Target, a YozE family protein from Achromobacter: MKYTEFSQWLGQQRERNDPVGDLARDAFDDKRTYKLRSLAEWLSYLDSVGVGSGDAAALACKKAWAEYEAGLNW

Starting antibody Fv: VH: QVQLQQSGAELMNPGASVKISCKSTGYNVVYYITEWVKQRPGHGLEWMGEIWASVGIINHNEKFKGKAIFTADASSNTAYMELSSLTSEDSAVYYCARLPRYRDEDEDYWGQGTLVTVSA VL: DVLMTQTPLSLPVSLGDQASISCRSSQTLLLSDVLIFLEWYLQKPGQSPKLLIYKASNRASGVPDRVSGSGSGTDFTLKISRVEAEDLGVYYCFQDLNDPPTFGGGTKLEIK

Predicted complex (target, then binder):
């Protein structure tokens, strides 16, 4: 299966009314995001499409990864 | 506008290596995924692998690990595939392509193909 | 690998005929009950492949209404309501949900 555990987790966030929810909805129909396997790769992708490190989408990405990784400690 | 231009046909000896170029115009090659596809007569299309240079991702079809090496050069806006240890099974047309990502794009772009013929 | 089985391998037609091509995958191509990672490509004689259909049923830009895609899960169909000369060539289904991405074996649409 090509998509990652983070991609699966993020897809489950599509109903949130916050920036992580916005990111989840945007990523769901972007098939390139299913190839990204780390926060660093995600941030590099966002930068390549014009989303800088201080942008709301980049900050949402960092928050999403932190929440995802906190869940992995189970 | 968006165009992928591949290097010309190659006639190669067994055991040699060949490097196929795929020059992009209308976009920056390192920010997009370049796919490589093999087509042997009678065998259809076969996905070989891909490179996404800005993100640092290279993925291979396991069948082609050790056979194909993918690189990209930002200054020339060109992607490359190098095939090593050539045999007759490597005789094929090779395509580079940029496939759609869906959200913002529903268009694909393909190079014209590069015929590699490995002599007996 | 996900096996993509196309039938028929060859489909001879007269111009104006309806045509139907089947593609079956060995694994589901449906993600989260919503998104289908199935594409159709046409390779006309002497040309590179070109996208026709993405997400099983969405026509790519410039593809005429007589070309349509349908299906879900593992069973997919491409239909051409009235074959024209520009429709001749080899049709491939393609999946990239599961690694490695794989093409079907192809269906050659040709004149009787």
């Amino acid at each position: 299966m090509k998509y990652t555990e983070f991609s699966q987790w993020l897809g489950q966030q599509r109903e949130r009314n916050d920036p992580v929810g916005d990111l989840a909805r945007d990523a769901f129909d972007d098939k390139r995001t299913y190839k990204l396997r780390s926060l660093a790769e995600w941030l590099s992708y966002l930068d390549s499409v014009g989303v800088g490190s201080g942008d709301a989408a980049a900050l949402a990405c960092k928050k999403a990864w932190a929440e995802y990784e906190a869940g992995l400690n189970w | 506008q968006v165009q992928l231009q591949q290097s010309g046909a190659e006639l190669m000896n067994p055991g040699a290596s060949v490097k196929i170029s795929c020059k992009s115009t209308g976009y920056n090659v390192v920010y997009y995924i370049t796919e490589w596809v093999k087509q042997r007569p009678g065998h259809g299309l076969e996905w070989m692998g891909e490179i996404w240079a800005s993100v640092g991702i290279i993925n291979h079809n396991e069948k082609f690990k050790g056979k194909a090496i993918f690189t990209a050069d930002a200054s020339s806006n060109t992607a490359y595939m190098e095939l090593s240890s050539l045999t007759s099974e490597d005789s094929a047309v090779y395509y580079c392509a940029r496939l759609p990502r869906y959200r913002d794009e529903d268009e694909d772009y393909w190079g014209q193909g590069t015929l590699v013929t490995v002599s007996a | 690998d996900v096996l993509m089985t196309q039938t028929p391998l060859s489909l001879p037609v007269s111009l104006g005929d309806q045509a139907s091509i089947s593609c079956r995958s060995s694994q589901t191509l449906l993600l989260s009950d919503v998104l289908i990672f199935l594409e159709w490509y046409l390779q006309k004689p002497g040309q590179s492949p070109k996208l026709l259909i993405y997400k099983a049923s969405n026509r790519a830009s410039g593809v005429p209404d007589r070309v349509s895609g349908s299906g879900s899960g593992t069973d997919f169909t491409l239909k051409i309501s009235r074959v024209e000369a520009e429709d001749l060539g080899v049709y491939y289904c393609f999946q990239d949900l599961n690694d490695p991405p794989t093409f079907g074996g192809g269906t050659k649409l040709e004149i009787k």

The site is mostly helical, with a basic stretch (K31, R32, K35) set among aromatics (Y3, F28, Y34, Y45) and acids (D29, D30, E41). The heavy chain covers R32, K35 and Y45, the light chain covers the N-terminus and F28, and both reach K31.

Binder residues carry the prefix H: or L: and are numbered sequentially along each chain; target residues have no prefix. Every structure and outcome here is a computer prediction, not a laboratory measurement.

## Mutant 1

Following H:I57H/H:R101W, predicted binding is reduced. H:H57 leaves E41 for K35. H:W101 keeps the backbone hydrogen bond to K31 and removes a positive charge beside R32, but gives up a hydrogen bond to Y45. The H:E105 salt bridge to R32 also disappears. Either mutation could be responsible.

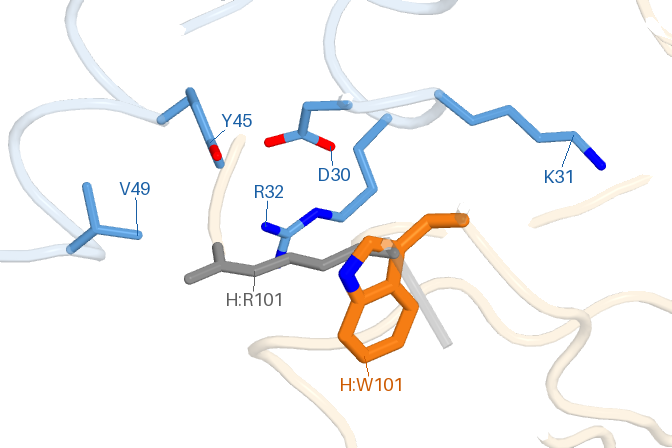
H:R101W near K31, R32 and Y45, with the old side chain gray, the new one orange and target residues blue. Dashes in these pictures mark polar contacts in a single prediction; some don't hold up in repeat predictions, and the text doesn't count them.

## Mutant 2

The H:V55R/H:Y102M variant is expected to lose much of its affinity. It cannot be placed reliably on the target, so its contacts are unknown. In the current lead, H:V55 rests against E41, S44 and Y45, where a long, charged arginine may fit poorly, while H:Y102 lies against D29 and K31.

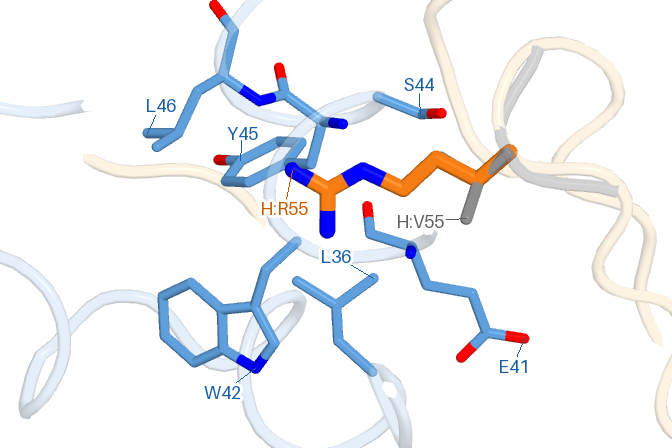
H:V55R, overlaid on the earlier design's pose, near E41, S44 and Y45.

## Mutant 3

H:I33E/L:L35I: no change in predicted binding. H:I33 only packs against K35, whereas the glutamate forms salt bridges with R32 and K35. L:I35 preserves the F28 contact. H:E105 loses its bridge to R32, which may offset the gain, and the pair is not kept.

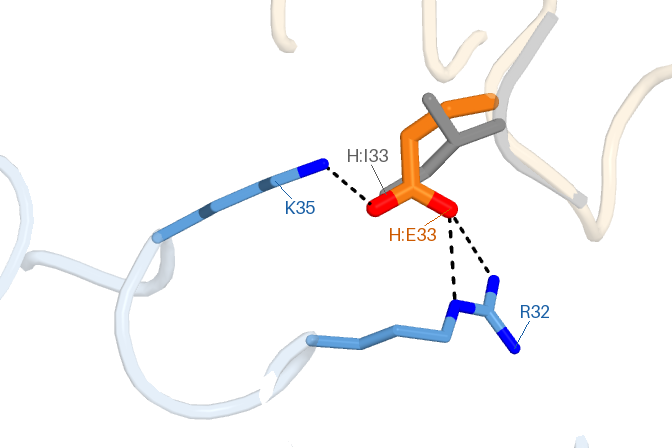
H:I33E beside R32 and K35.

## Mutant 4

H:P100L/H:R101T improves predicted affinity and becomes the current lead. Proline and leucine alike only graze K31. H:T101 retains the K31 backbone bond and R32 packing while shedding the positive charge and the Y45 hydrogen bond. Tryptophan did the same, so charge relief is an incomplete explanation; threonine's small size or the neighboring leucine may matter.

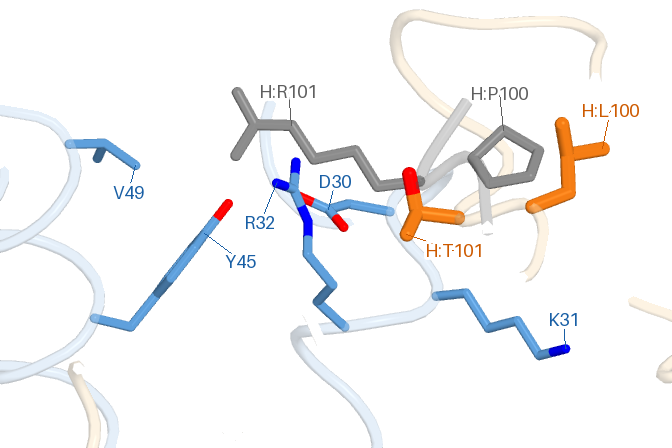
H:R101T and H:P100L near K31, R32 and Y45.

## Mutant 5

For H:Y102M/L:F94N, the computed call is worse. Methionine still packs against K31, though L:D96 no longer does. Neither residue at L:94 makes lasting contact with the target, so any harm there is probably indirect, perhaps through lost packing within the Fv.

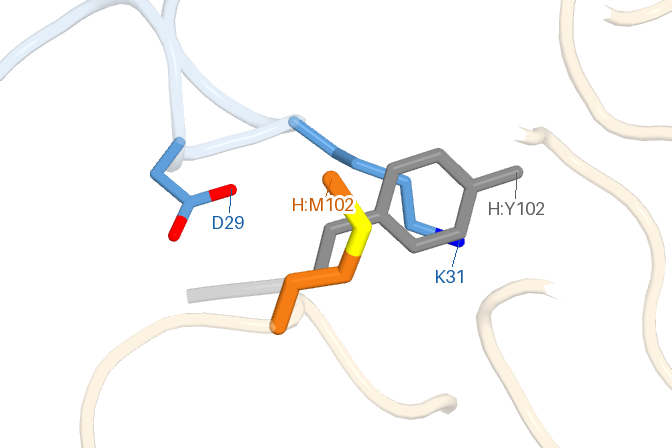
H:Y102M beside D29 and K31.

## Mutant 6

Following H:W52F/L:D99L, modelled binding is weaker. H:W52 spans R32, L36 and Y45, and the smaller phenylalanine loses L36. L:L99 gains packing and a backbone hydrogen bond with M1, which the aspartate only brushed. Reduced aromatic coverage is a plausible cause, although it is not isolated.

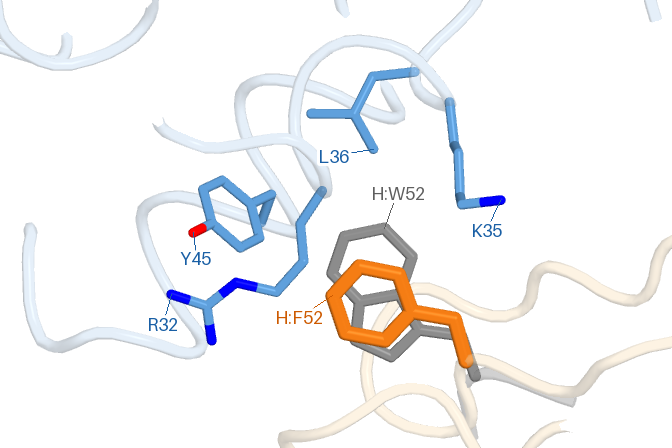
H:W52F among R32, K35, L36 and Y45.

## Mutant 7

The H:R103Y/L:L97V variant is predicted to match the current lead's affinity and is not kept. Tyrosine still packs on D30 but loses the salt bridge, and trades a hydrogen bond to the D26 backbone for one to D29. L:V97 gains a backbone bond to K2, which may compensate.

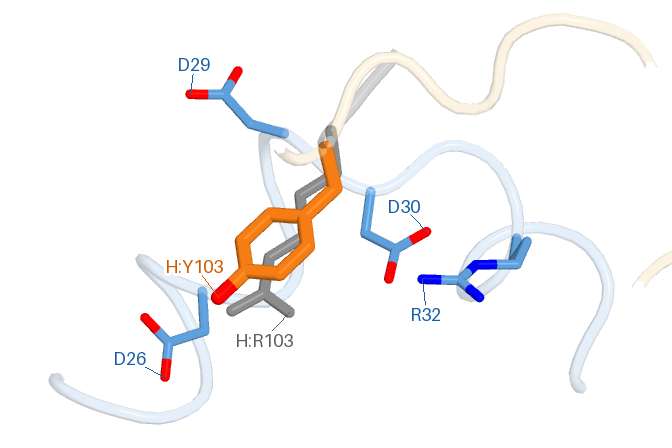
H:R103Y near D26, D29 and D30.

## Mutant 8

L:L31K/L:D96L: no change in computed binding, so the current lead stands. L:K31 loses the leucine's packing on Y34 and only skims Q8. L:L96 stays against K31 but forfeits salt bridges to K31 and K35. New bonds from H:L100 to K31 and from H:R103 to D26 may balance these losses.

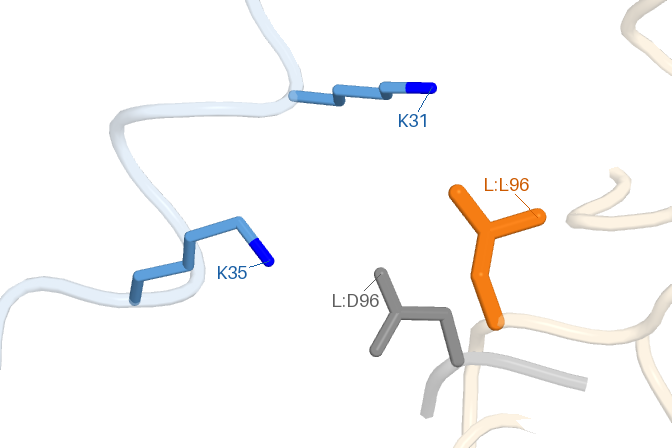
L:D96L beside K31 and K35.

## Mutant 9

H:V55R/L:V34A sharply weakens predicted affinity. Arginine hydrogen-bonds to S44 but abandons the valine's packing on E41 and Y45, and nearby H:Y31 and H:I57 lose their hold on S48 and E41. L:A34 still meets F28. Both H:V55R mutants fare very badly, suggesting that this helix face suits a compact side chain.

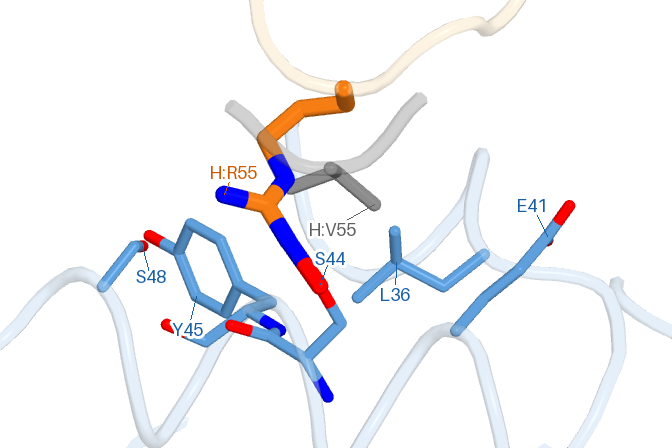
H:V55R against E41, S44 and Y45.

## Mutant 10

For H:Y31V/H:I33R, the computed call is much worse. The shorter H:V31 loses S48. H:R33 only grazes K31, R32 and K35, where isoleucine packed on K35. Repulsion from this basic cluster is a likely contributor, alongside the lost packing.

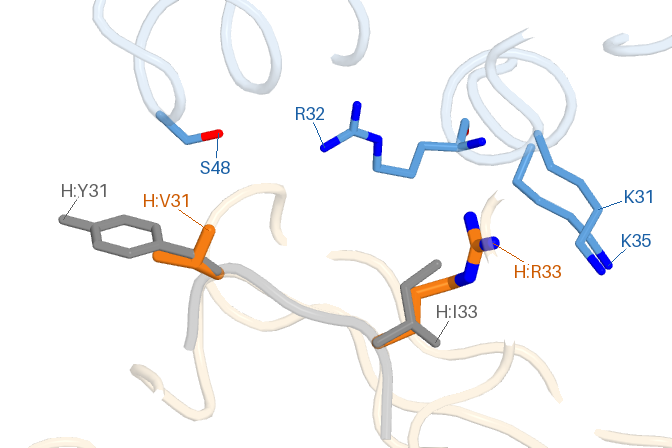
H:I33R and H:Y31V near K31, R32, K35 and S48.

## Mutant 11

Following L:L31M/L:S32T, predicted binding is unaltered, and neither mutation is kept. Methionine reproduces the leucine's packing on Q8 and Y34. L:32 swaps a glancing contact with Q8 for equally light ones with R14 and F28, consistent with a conservative change at the interface's edge.

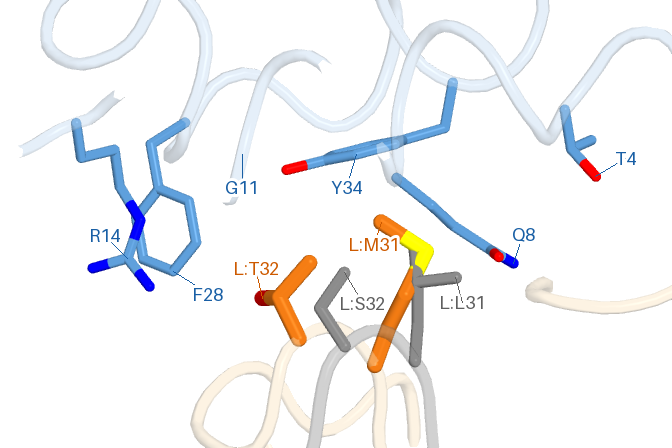
L:L31M and L:S32T near Q8, R14, F28 and Y34.

## Mutant 12

The H:W52L/L:S32A variant is expected to lose a great deal of affinity. No dependable model of the complex emerges. L:S32 makes little contact in the current lead, so suspicion falls on losing the broad tryptophan ring over R32, L36 and Y45, as with H:W52F.

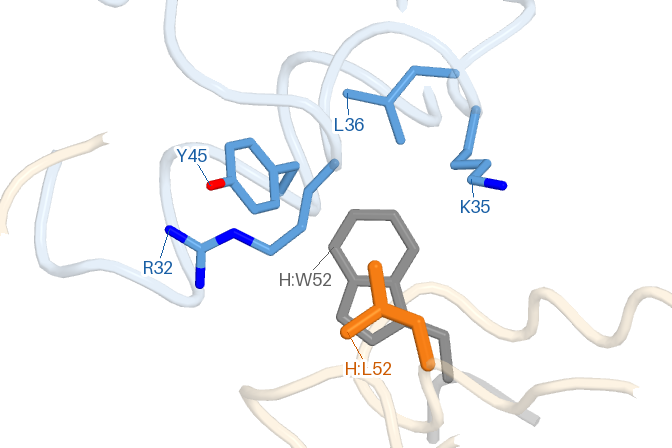
H:W52L among R32, K35, L36 and Y45.

## Mutant 13

H:I33E/L:L31I: a better predicted binder, and now the current lead. H:E33 again bridges R32 and K35, while H:Y31 and H:Y32 gain contacts with R32 and H:E35 pairs with K35. L:I31 shifts from Q8 to Y3 and keeps Y34. H:I33E brought no net gain in mutant 3, so its benefit may depend on the new CDR-H3, or the credit may belong to L:L31I.

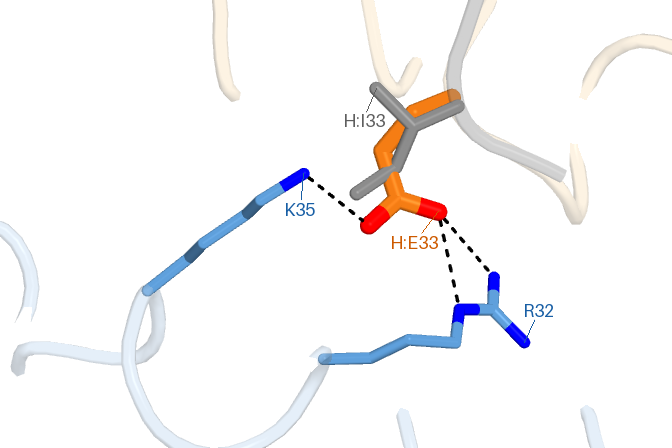
H:I33E beside R32 and K35.

## Mutant 14

L:V34D/L:P101E improves modelled affinity, and both mutations join the current lead. L:D34 keeps the F28 packing and adds a salt bridge to R14. L:E101 packs against and pairs with K2, which proline hardly reached, and H:E50 also engages K2. These new pairs appear to outweigh the lost bridges from H:E33 to R32 and from H:E35 to K35.

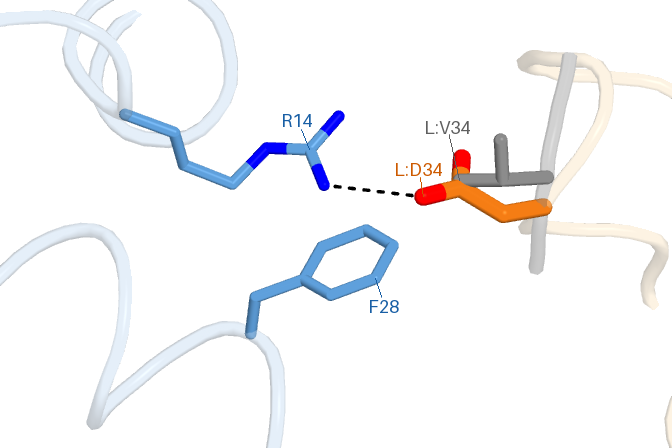
L:V34D beside R14 and F28.

## Mutant 15

For H:Y32L/H:N59K, the computed call is much worse. Leucine still packs on R32 but offers no aromatic ring to its charged group, and H:Y31 loses its backbone bond there. H:59 moves from grazing R37 to grazing K2, bringing like charges near each other. These modest changes do not fully explain so large a drop.

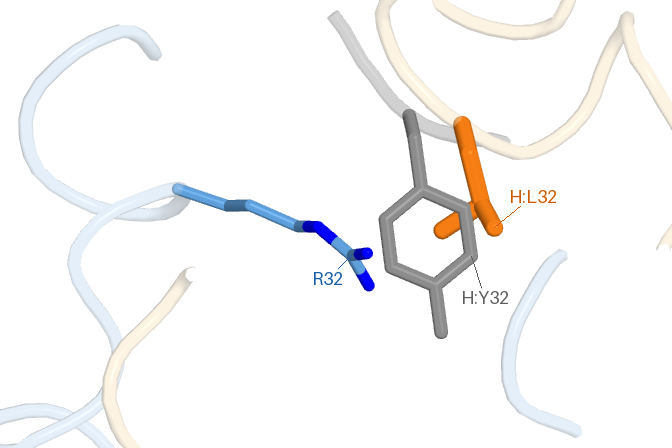
H:Y32L beside R32.

## Mutant 16

Following H:E33Y/L:D34N, predicted binding is reduced. H:Y33 packs on R32 and K35 but cannot form the K35 salt bridge. L:N34 loses both R14 and F28. L:E101 picks up K35, yet the result suggests that at least one of the removed charges matters.

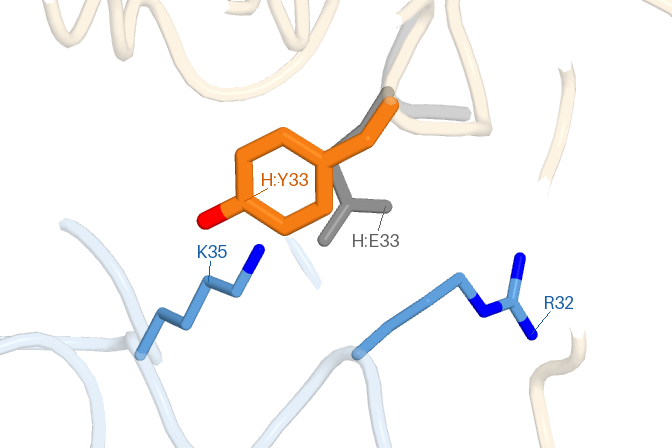
H:E33Y beside R32 and K35.

## The final design

The best design is mutant 14, carrying H:I33E/H:P100L/H:R101T/L:L31I/L:V34D/L:P101E. It is predicted to bind far better than the starting Fv, with a confidently modelled interface.

Final sequence: VH: QVQLQQSGAELMNPGASVKISCKSTGYNVVYYETEWVKQRPGHGLEWMGEIWASVGIINHNEKFKGKAIFTADASSNTAYMELSSLTSEDSAVYYCARLLTYRDEDEDYWGQGTLVTVSA VL: DVLMTQTPLSLPVSLGDQASISCRSSQTLLISDDLIFLEWYLQKPGQSPKLLIYKASNRASGVPDRVSGSGSGTDFTLKISRVEAEDLGVYYCFQDLNDPETFGGGTKLEIK

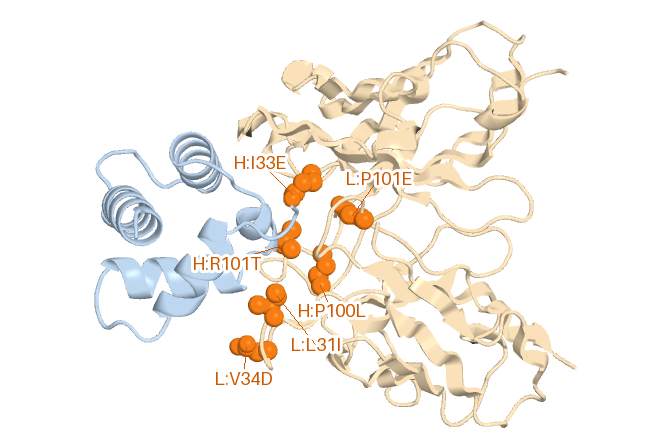
The final complex, with the target pale blue, the binder pale orange and side chains that differ from the start as orange spheres.

## What this target wants

The predictions favor acids facing the target's basic residues: H:E33 and H:E50 at K35, L:D34 at R14, and L:E101 with H:E50 at K2. L:E39 and L:D96 pair with K31, although L:D96 can be replaced without net loss in one mutant.

They also favor a large aromatic at H:52 over R32, L36 and Y45, compact H:V55 against S44 and Y45, and tyrosines at H:31, H:32 and H:102. Small, neutral H:T101 maintains the backbone bond to K31, while nonpolar L:I31, L:L35 and L:F37 cover Y3, F28 and Y34. H:103 and L:31 appear more forgiving.

The predictions argue against arginine at H:55, added positive charge at H:33 or H:59, shrinking H:W52, and neutralizing H:E33 and L:D34 together. Every mutation was tested with a partner, so these preferences for individual positions remain inferences.